Substitutions in a minibinder against a TIGR02391 family protein

The target is a TIGR02391 family protein from Actinomycetes. Its site is a mostly helical surface with adjoining loops, where exposed hydrophobic side chains lie among acidic and basic ones.

The target sequence is: MNFTAWDLEANEVLALPLDDLGLRVLKDARDNNERNWQNWLNTARQRAYPGRKDVLNVLSEAWAWLLNRGLVVWDPEQSSAGAFVVSRQGHDALERGLPWLRAVQRLDLQLVTELEAKARPQFLRGDFEAAAFMAMKEVEIRVRAMTGLSDSLFGTKLMQAAFKSPPRDNPDYADAGPLWRSDIDPGESVALMELFKGTIGLFKNPASRRRVDHTDPTEAAEIVLLADLLMRLLDKIASNDKKDGN

The starting binder, 93 residues long, meets the site with four strands and their loops: DDDDEYYYDEYSIDGAYVDMLITKKSAYFYYSDGDHEVDVVMGDPKKMRKFARYLKKNFRKLKKKAKYLPKKKRKKLRLKIVLKGLAFFFGIR

A model of the two together, with the target as the first chain:
């Protein structure tokens, strides 16, 4: 019977978030060698939830969710309606679990080119601390490249030099950092500097402060997205500099 | 093996910048001197720890022995240390 390990009560099925329910459905189908999602639903109706159309509708939503996310796909070798195979991403989701799946889906957007090349591969192989580090390293590299500042400056000192505010009595920007924004309020310019300083200082080397290997995929995904935002802010600064060249 | 601890080091010496991270799964090395950039990912943390010690030792020696050389020549010698180390410890050429 496909449900020998399935132990969810009807109200539990109704209460679970769809991604959690979907992964449990996928695990049951894989473990019982079920190859047709309509057959899986028929077995659920007959053996676990007879007369419970509300529960069966939610289980059907879980199958739709699995298909929509590409965790299962149509079996191209079968003529039967509802025939499926588990995709490579579906196998990864089963192996790594719900926290990883949610973190991967949080990154289901196009990152800037450097982060796609350097951070995403580390994240997908489960090296979350390396993914976060590589993401913040790319921000630092971009700032150095945009400013031409010395390689002897790094970390928060580089960010402070890059976004340095000019003296209040110097209107010609001679003492301003290369990335300082003259087109915004001075308080916002300081906030921009503090954002880059704080982010690099807090997230580029978090493990060295604790000497602990961090495996939290959710935090890593959030740090990568923050780095992506910083990179896009740098893109905007580069675009505005070209306009100001008029 | 207790040598799989996290390791992070970031420093600048004589106008060159080094940034390193070692995790349980990988080792990452970045080098820049304004003209050259090395950015590599490797799967051997133990070899990277040996490479890190090699770099600090040889960079310190270069700074002392070559302080009278022109900046351009010191930069060339420092890059040679990096590339020789990568070749010796990782087989990268």

All structures and outcomes here are computed, and none has been checked by experiment. Each trial modifies the baseline, meaning the best design so far. Every residue named with a number above 93 is the target's, and the rest are the binder's.

Trial 1 is D39Q in strand 4, where the aspartate forms a salt bridge with target K118 but sits near the like charge of E138. With D39Q in place, predicted binding is about the same as for the baseline. The glutamine hydrogen bonds to K118. Removing an attraction and a repulsion together may roughly cancel, and the substitution is not kept.

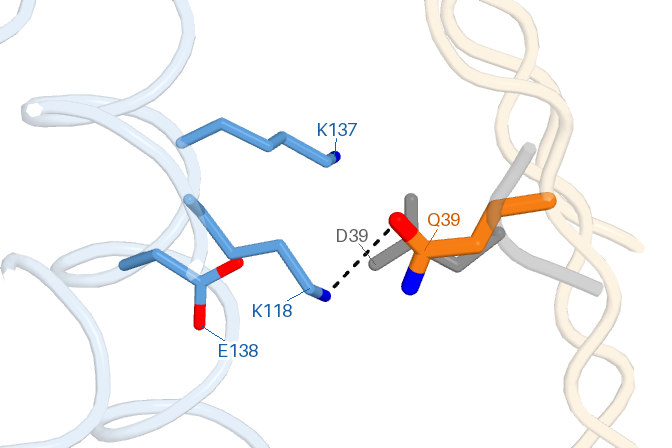
D39Q with target K118, K137 and E138, showing the old side chain in gray, the new one in orange and target residues in blue. Throughout, dashed lines are the polar contacts of just the one model drawn; the discussion ignores those that don't recur across predictions.

Trial 2, E10D, shortens a strand 1 glutamate that pairs with target K204, rests on F154 and lies near E140. Applied to the baseline, it is predicted to be neutral. The aspartate still touches F154 but withdraws from both charged neighbours, plausibly another even trade. E10 stays.

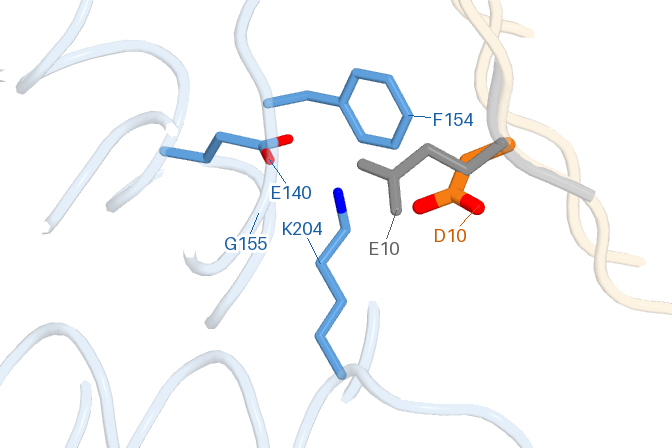
E10D with target E140, F154 and K204.

Trial 3, Y6W, enlarges a loop tyrosine lying against target E129. The variant is modelled to engage the target about as strongly as the baseline does. The tryptophan leaves E129 for R210, while binder D19 loses contact with F133. The larger ring seems only to exchange partners, and Y6 stays.

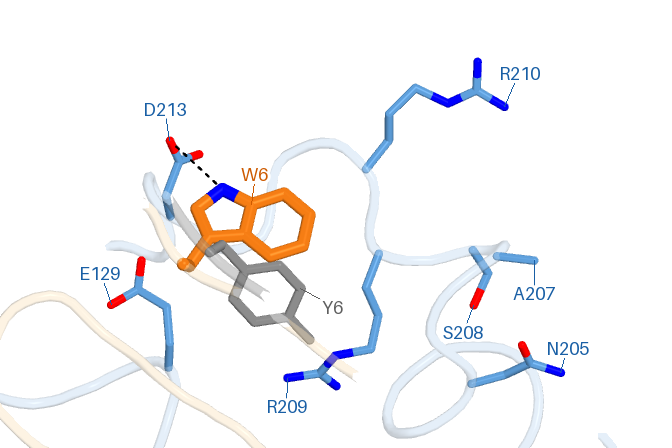
Y6W with target E129 and R210.

Trial 4 is M20F, at a strand 2 position with no persistent target contact. The predicted outcome is essentially no change. The phenylalanine finds no partner either, probably because strand side chains alternate and this one points away from the face used by binder D19 and L21. M20 stays.

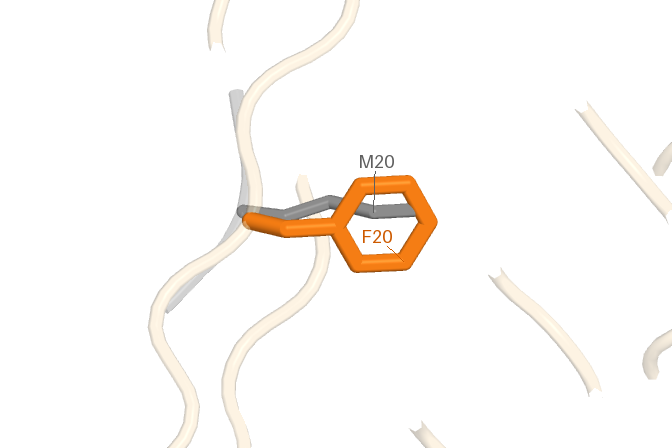
M20F, with no target residue near enough to draw.

Trial 5, Y28F, removes the hydroxyl from a strand 3 tyrosine resting on target M134. On this prediction, it would make binding little different. The ring now touches Q122 and A130 as well, and binder S26 moves its hydrogen bond from D127 to R125. The hydroxyl looks dispensable, but the added contacts bring no evident gain, so Y28 stays.

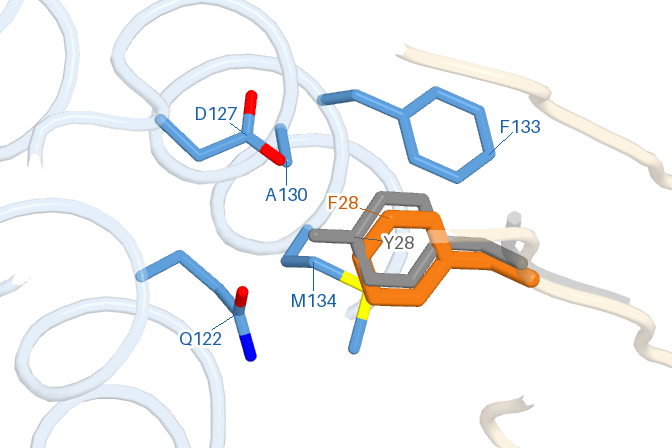
Y28F with target Q122, A130 and M134.

Trial 6 is K25V. This loop lysine lies against target D127 and hydrogen bonds to the backbone of R125, with the like charge of R96 nearby. If tested, K25V should come out about level with the baseline. Valine keeps the D127 contact, binder S26 switches from D127 to R125, and Y28 also bonds to R125. Relief from R96 may offset the bonds given up. The starting design remains the baseline.

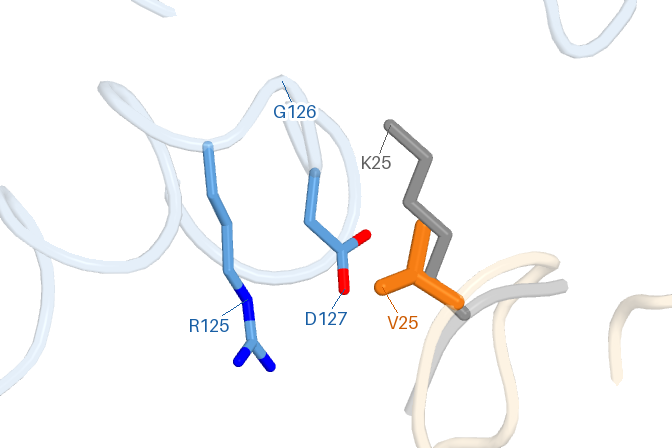
K25V with target R125, G126 and D127.

Trial 7 is Y17E in strand 2, where the tyrosine hydrogen bonds to target E140 and lies against R144, D151 and F154. With Y17E in place, predicted binding is stronger. The glutamate forms salt bridges with K137 and R144 while still touching D151 and F154. Pairing with these bases apparently outweighs both the nearby negative charges of E140 and D151 and the loss of binder S12's hydrogen bond to the D151 backbone. Y17E is carried forward.

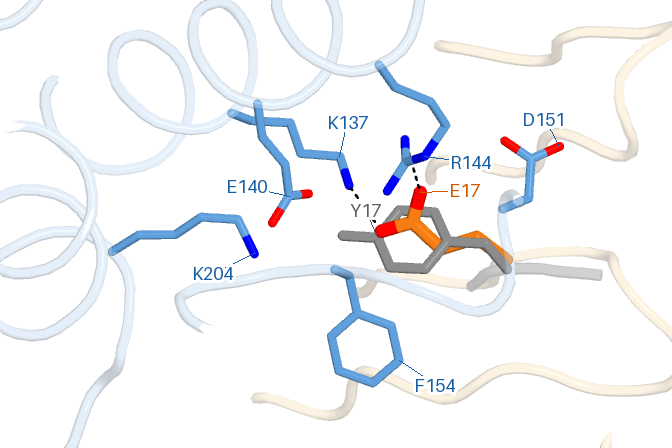
Y17E with target K137, E140, R144, D151 and F154.

Trial 8 combines K25E, S26R, Y28W and D39S. In the baseline, K25 touches target G126 and D127, S26 hydrogen bonds to D127, Y28 lies across F133, M134 and K137, and D39 pairs with K118. Applied together, these substitutions are predicted to disfavor binding heavily. The binder can no longer be placed reliably, so there are no new contacts to read. An acid beside D127 or crowding by the larger side chains could contribute, but neither is isolated. The set is dropped.

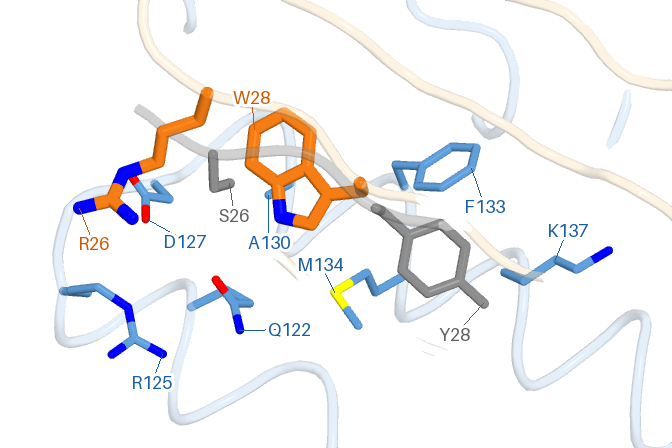
Y28W and S26R with target R125, D127, F133 and M134.

Trial 9 combines K25L, D33K, D39Q and G43D. K25 hydrogen bonds to the backbone of target G126, D33 in strand 3 grazes D151, D39 sits by K118 and E138, and loop residue G43 has no regular partner. This variant is modelled to engage the target more strongly than the baseline does. D43 gains a salt bridge with R125, and Q39 hydrogen bonds to both K118 and E138. L25 rests on D127 and bonds through its backbone to R125, while K33 remains peripheral. The new salt bridge is an appealing explanation, since D39Q alone is neutral in the starting design, but the credit cannot be assigned. All four are carried forward.

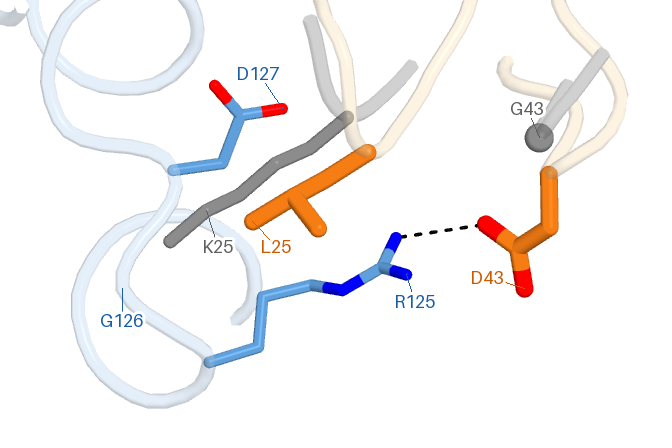
K25L and G43D with target R125, G126 and D127.

Trial 10, Y6H, returns to the loop tyrosine against target E129. The predicted outcome for engagement is an improvement. Histidine keeps that contact and adds a hydrogen bond to E129. Binder L21 and T23 now touch E129 too, and E10 gains a salt bridge with K137. A compact polar ring probably suits this glutamate better than tyrosine or the tryptophan that moves away from it. Y6H joins the baseline.

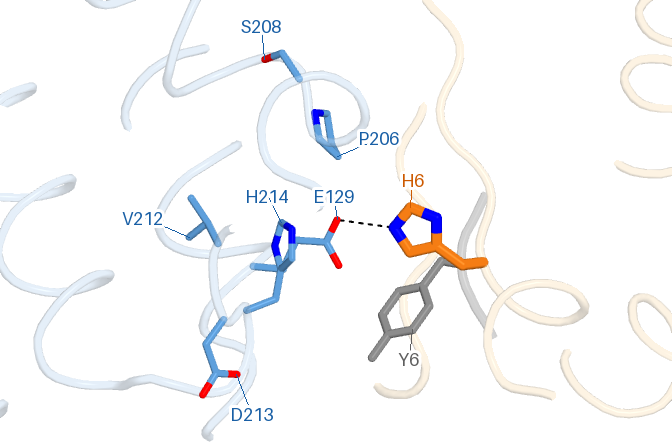
Y6H with target E129, P206 and S208.

Trial 11 combines H6Q, E17M, V41I and D43N. H6 hydrogen bonds to target E129, E17 pairs with K137 and R144, V41 in strand 4 rests on M134, and D43 pairs with R125. On this prediction, the set would make binding much weaker. No dependable bound arrangement emerges. Neutralizing two acids that form salt bridges is a plausible cause, although the other substitutions may share the blame. None is kept.

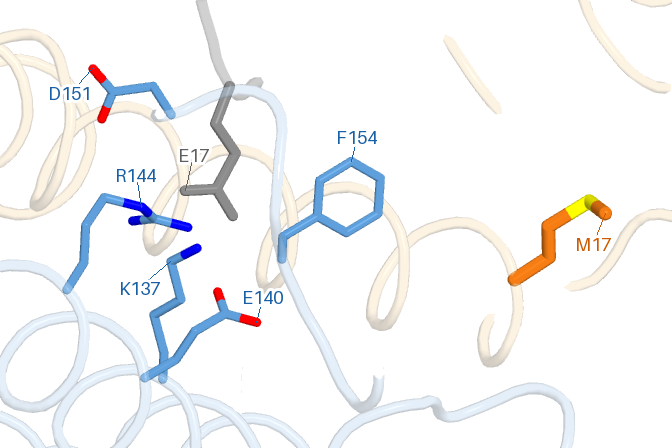
E17M, overlaid on the earlier design's pose, with target K137, E140 and R144.

Trial 12 combines E17Q, L25R, S26M and Q39E. E17 bridges target K137 and R144, L25 and S26 meet D127, and Q39 bonds to K118 and E138. If tested, this variant should come out behind the baseline. Q17 offers hydrogen bonds to E140 and R144 in place of the salt bridges, and M26 trades the D127 hydrogen bond for contact with Q122 and A130. R25 brings positive charge near R96, while E39 pairs with K118 but faces E138. Poorer charge matching overall is the likely reason, and the baseline stands.

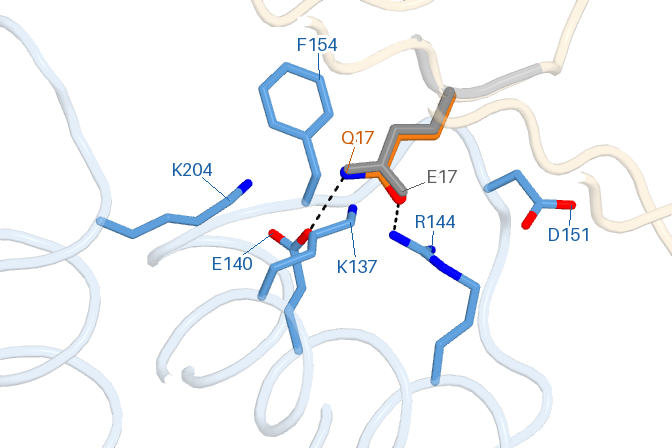
E17Q with target K137, E140 and R144.

Trial 13, E17D, shortens the acid that pairs with target K137 and R144. With E17D in place, predicted binding is about the same as for the baseline. Both salt bridges survive, and binder G15 gains a backbone hydrogen bond with S152 as a few packing contacts lapse elsewhere. This suggests that charge matters more than reach at position 17. E17 stays.

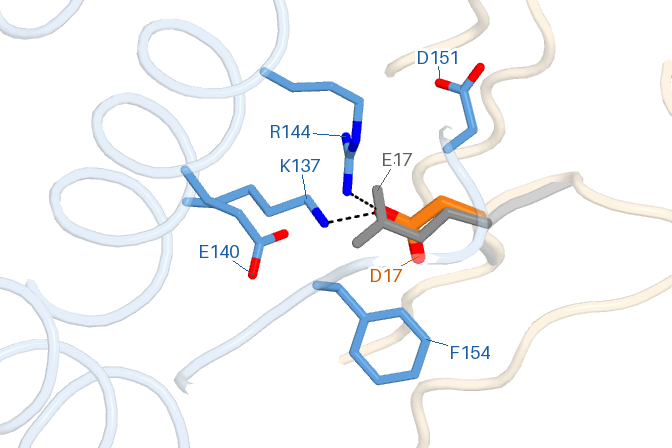
E17D with target K137, R144 and F154.

Trial 14 is K24R, at a loop lysine that makes no sustained contact with the target. Applied to the baseline, it is predicted to disfavor binding sharply. The model finds no trustworthy placement for the binder. The charge is unchanged, and the contacts do not explain the result. K24 stays.

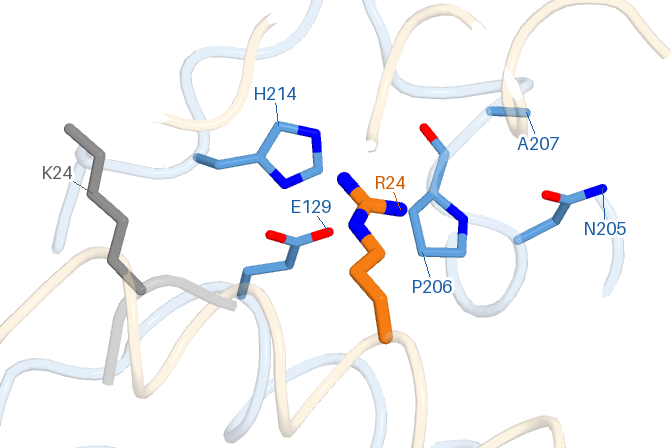
K24R, overlaid on the earlier design's pose, with target E129, N205 and P206.

Trial 15 combines D3E, L21F, L25K and K33E. Loop residue D3 has no stable partner, L21 in strand 2 sits on target E129, A130 and F133, L25 touches D127, and K33 skims D151. The variant is modelled to engage the target far less strongly than the baseline does. Yet F21 keeps the leucine's contacts and adds P206, K25 bonds to the G126 backbone, and both new glutamates stay peripheral. Binder D19 and D43 lose packing against F133 and R125, respectively. The bigger ring may disturb the fit, but the contacts hardly account for so large a loss. The set is dropped.

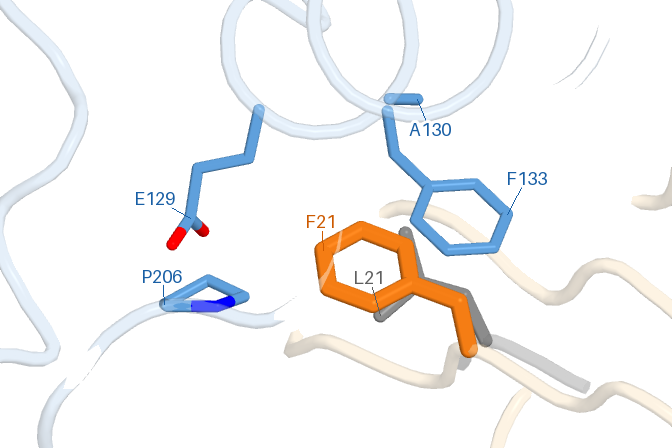
L21F with target E129, A130, F133 and P206.

Trial 16 combines Y11F, D19T, L25K and Q39E. Y11 in strand 1 only brushes target F154, whereas D19 in strand 2 rests on F133 and pairs with K137 and K204, close to E140. L25 touches D127, and Q39 bonds to K118 and E138. The predicted outcome is a large loss. T19 hydrogen bonds to K137 but forms neither salt bridge, and F11 remains marginal. K25 and E39 make polar contacts but sit near the like charges of R96 and E138. Losing the charge at 19 is a reasonable suspect, though it is not isolated. The baseline stands.

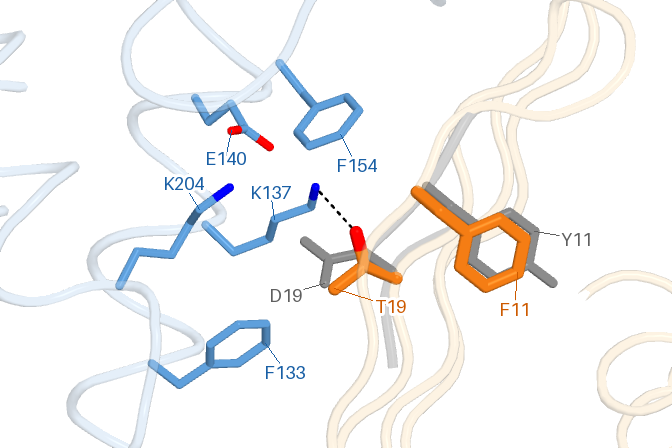
D19T and Y11F with target F133, K137, F154 and K204.

Trial 17, G15H, adds a side chain to a loop glycine just within reach of target D151 and S152. On this prediction, it would make binding far weaker. No reliable complex is available to inspect. Glycine allows backbone angles that other residues resist, so the loop between strands 1 and 2 may need it for its shape. G15 stays.

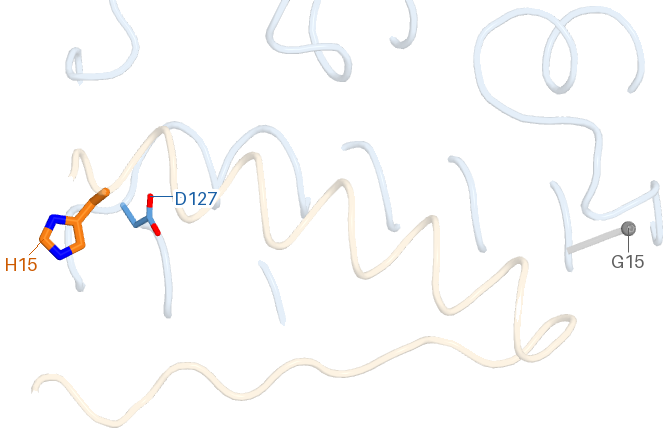
G15H, overlaid on the earlier design's pose, with target D127.

Trial 18 combines Y8L, G15P, D19S and S26V. Y8 in strand 1 lies on target F133 and P206, G15 borders D151 and S152, D19 pairs with K137 and K204, and S26 bonds to D127. If tested, the variant should come out far behind the baseline. Its position on the target is uncertain. The set removes an aromatic ring, an acid and the hydroxyl at 26 while stiffening a loop, and any of these could contribute. None is kept.

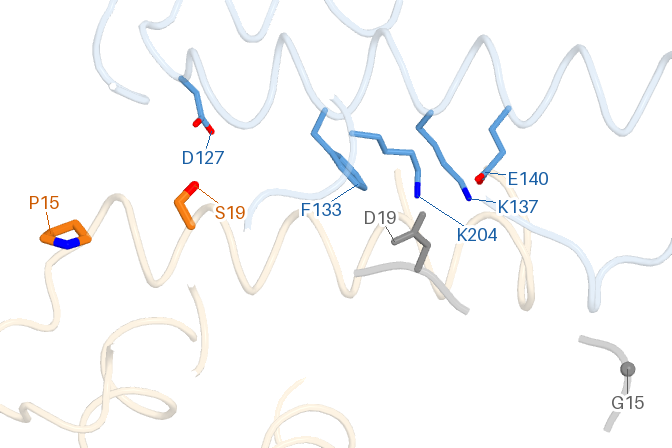
D19S and G15P, overlaid on the earlier design's pose, with target F133, K137 and K204.

The best design overall is the one from trial 10: DDDDEHYYDEYSIDGAEVDMLITKLSAYFYYSKGDHEVQVVMDDPKKMRKFARYLKKNFRKLKKKAKYLPKKKRKKLRLKIVLKGLAFFFGIR

It carries Y6H, Y17E, K25L, D33K, D39Q and G43D. It is predicted to bind far better than the starting design, and its interface is modelled with confidence.

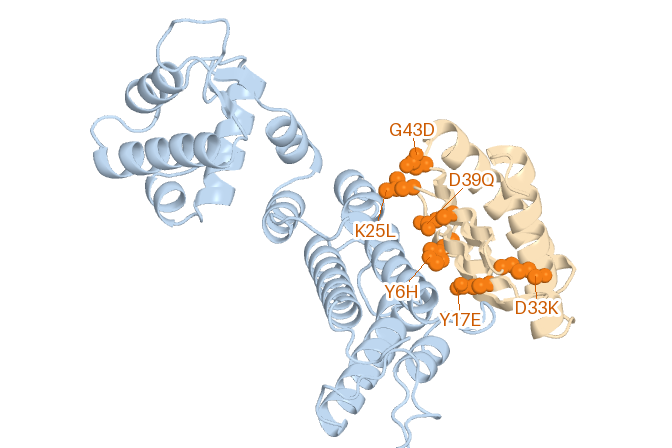
The whole final complex, with the target pale blue, the binder pale orange and the side chains that differ from the start as orange spheres.

The predictions favor a binder that presents acids to the target's K137, R144 and K204. The clearest evidence is at binder position 17, where glutamate improves on tyrosine and aspartate does about as well as glutamate. E10 and D19 complete this network, although position 10 tolerates shortening in the starting design. Alongside it, binder Y8, L21, Y28, Y30 and V41 supply aromatic and aliphatic cover for the surface around target F133, M134 and I141.

At the rim, the predictions favor histidine at binder position 6, hydrogen bonding to target E129. They also favor an acid at 43 for R125, a neutral amide at 39 between K118 and E138, an uncharged residue at 25 and serine at 26 for D127, though these preferences rest on combined substitutions. They argue against G15H and K24R individually, despite how little either position touches the target. With less certainty about the individual causes, they also argue against removing the charge at 17 or 19 and against putting larger rings at 21 or 28.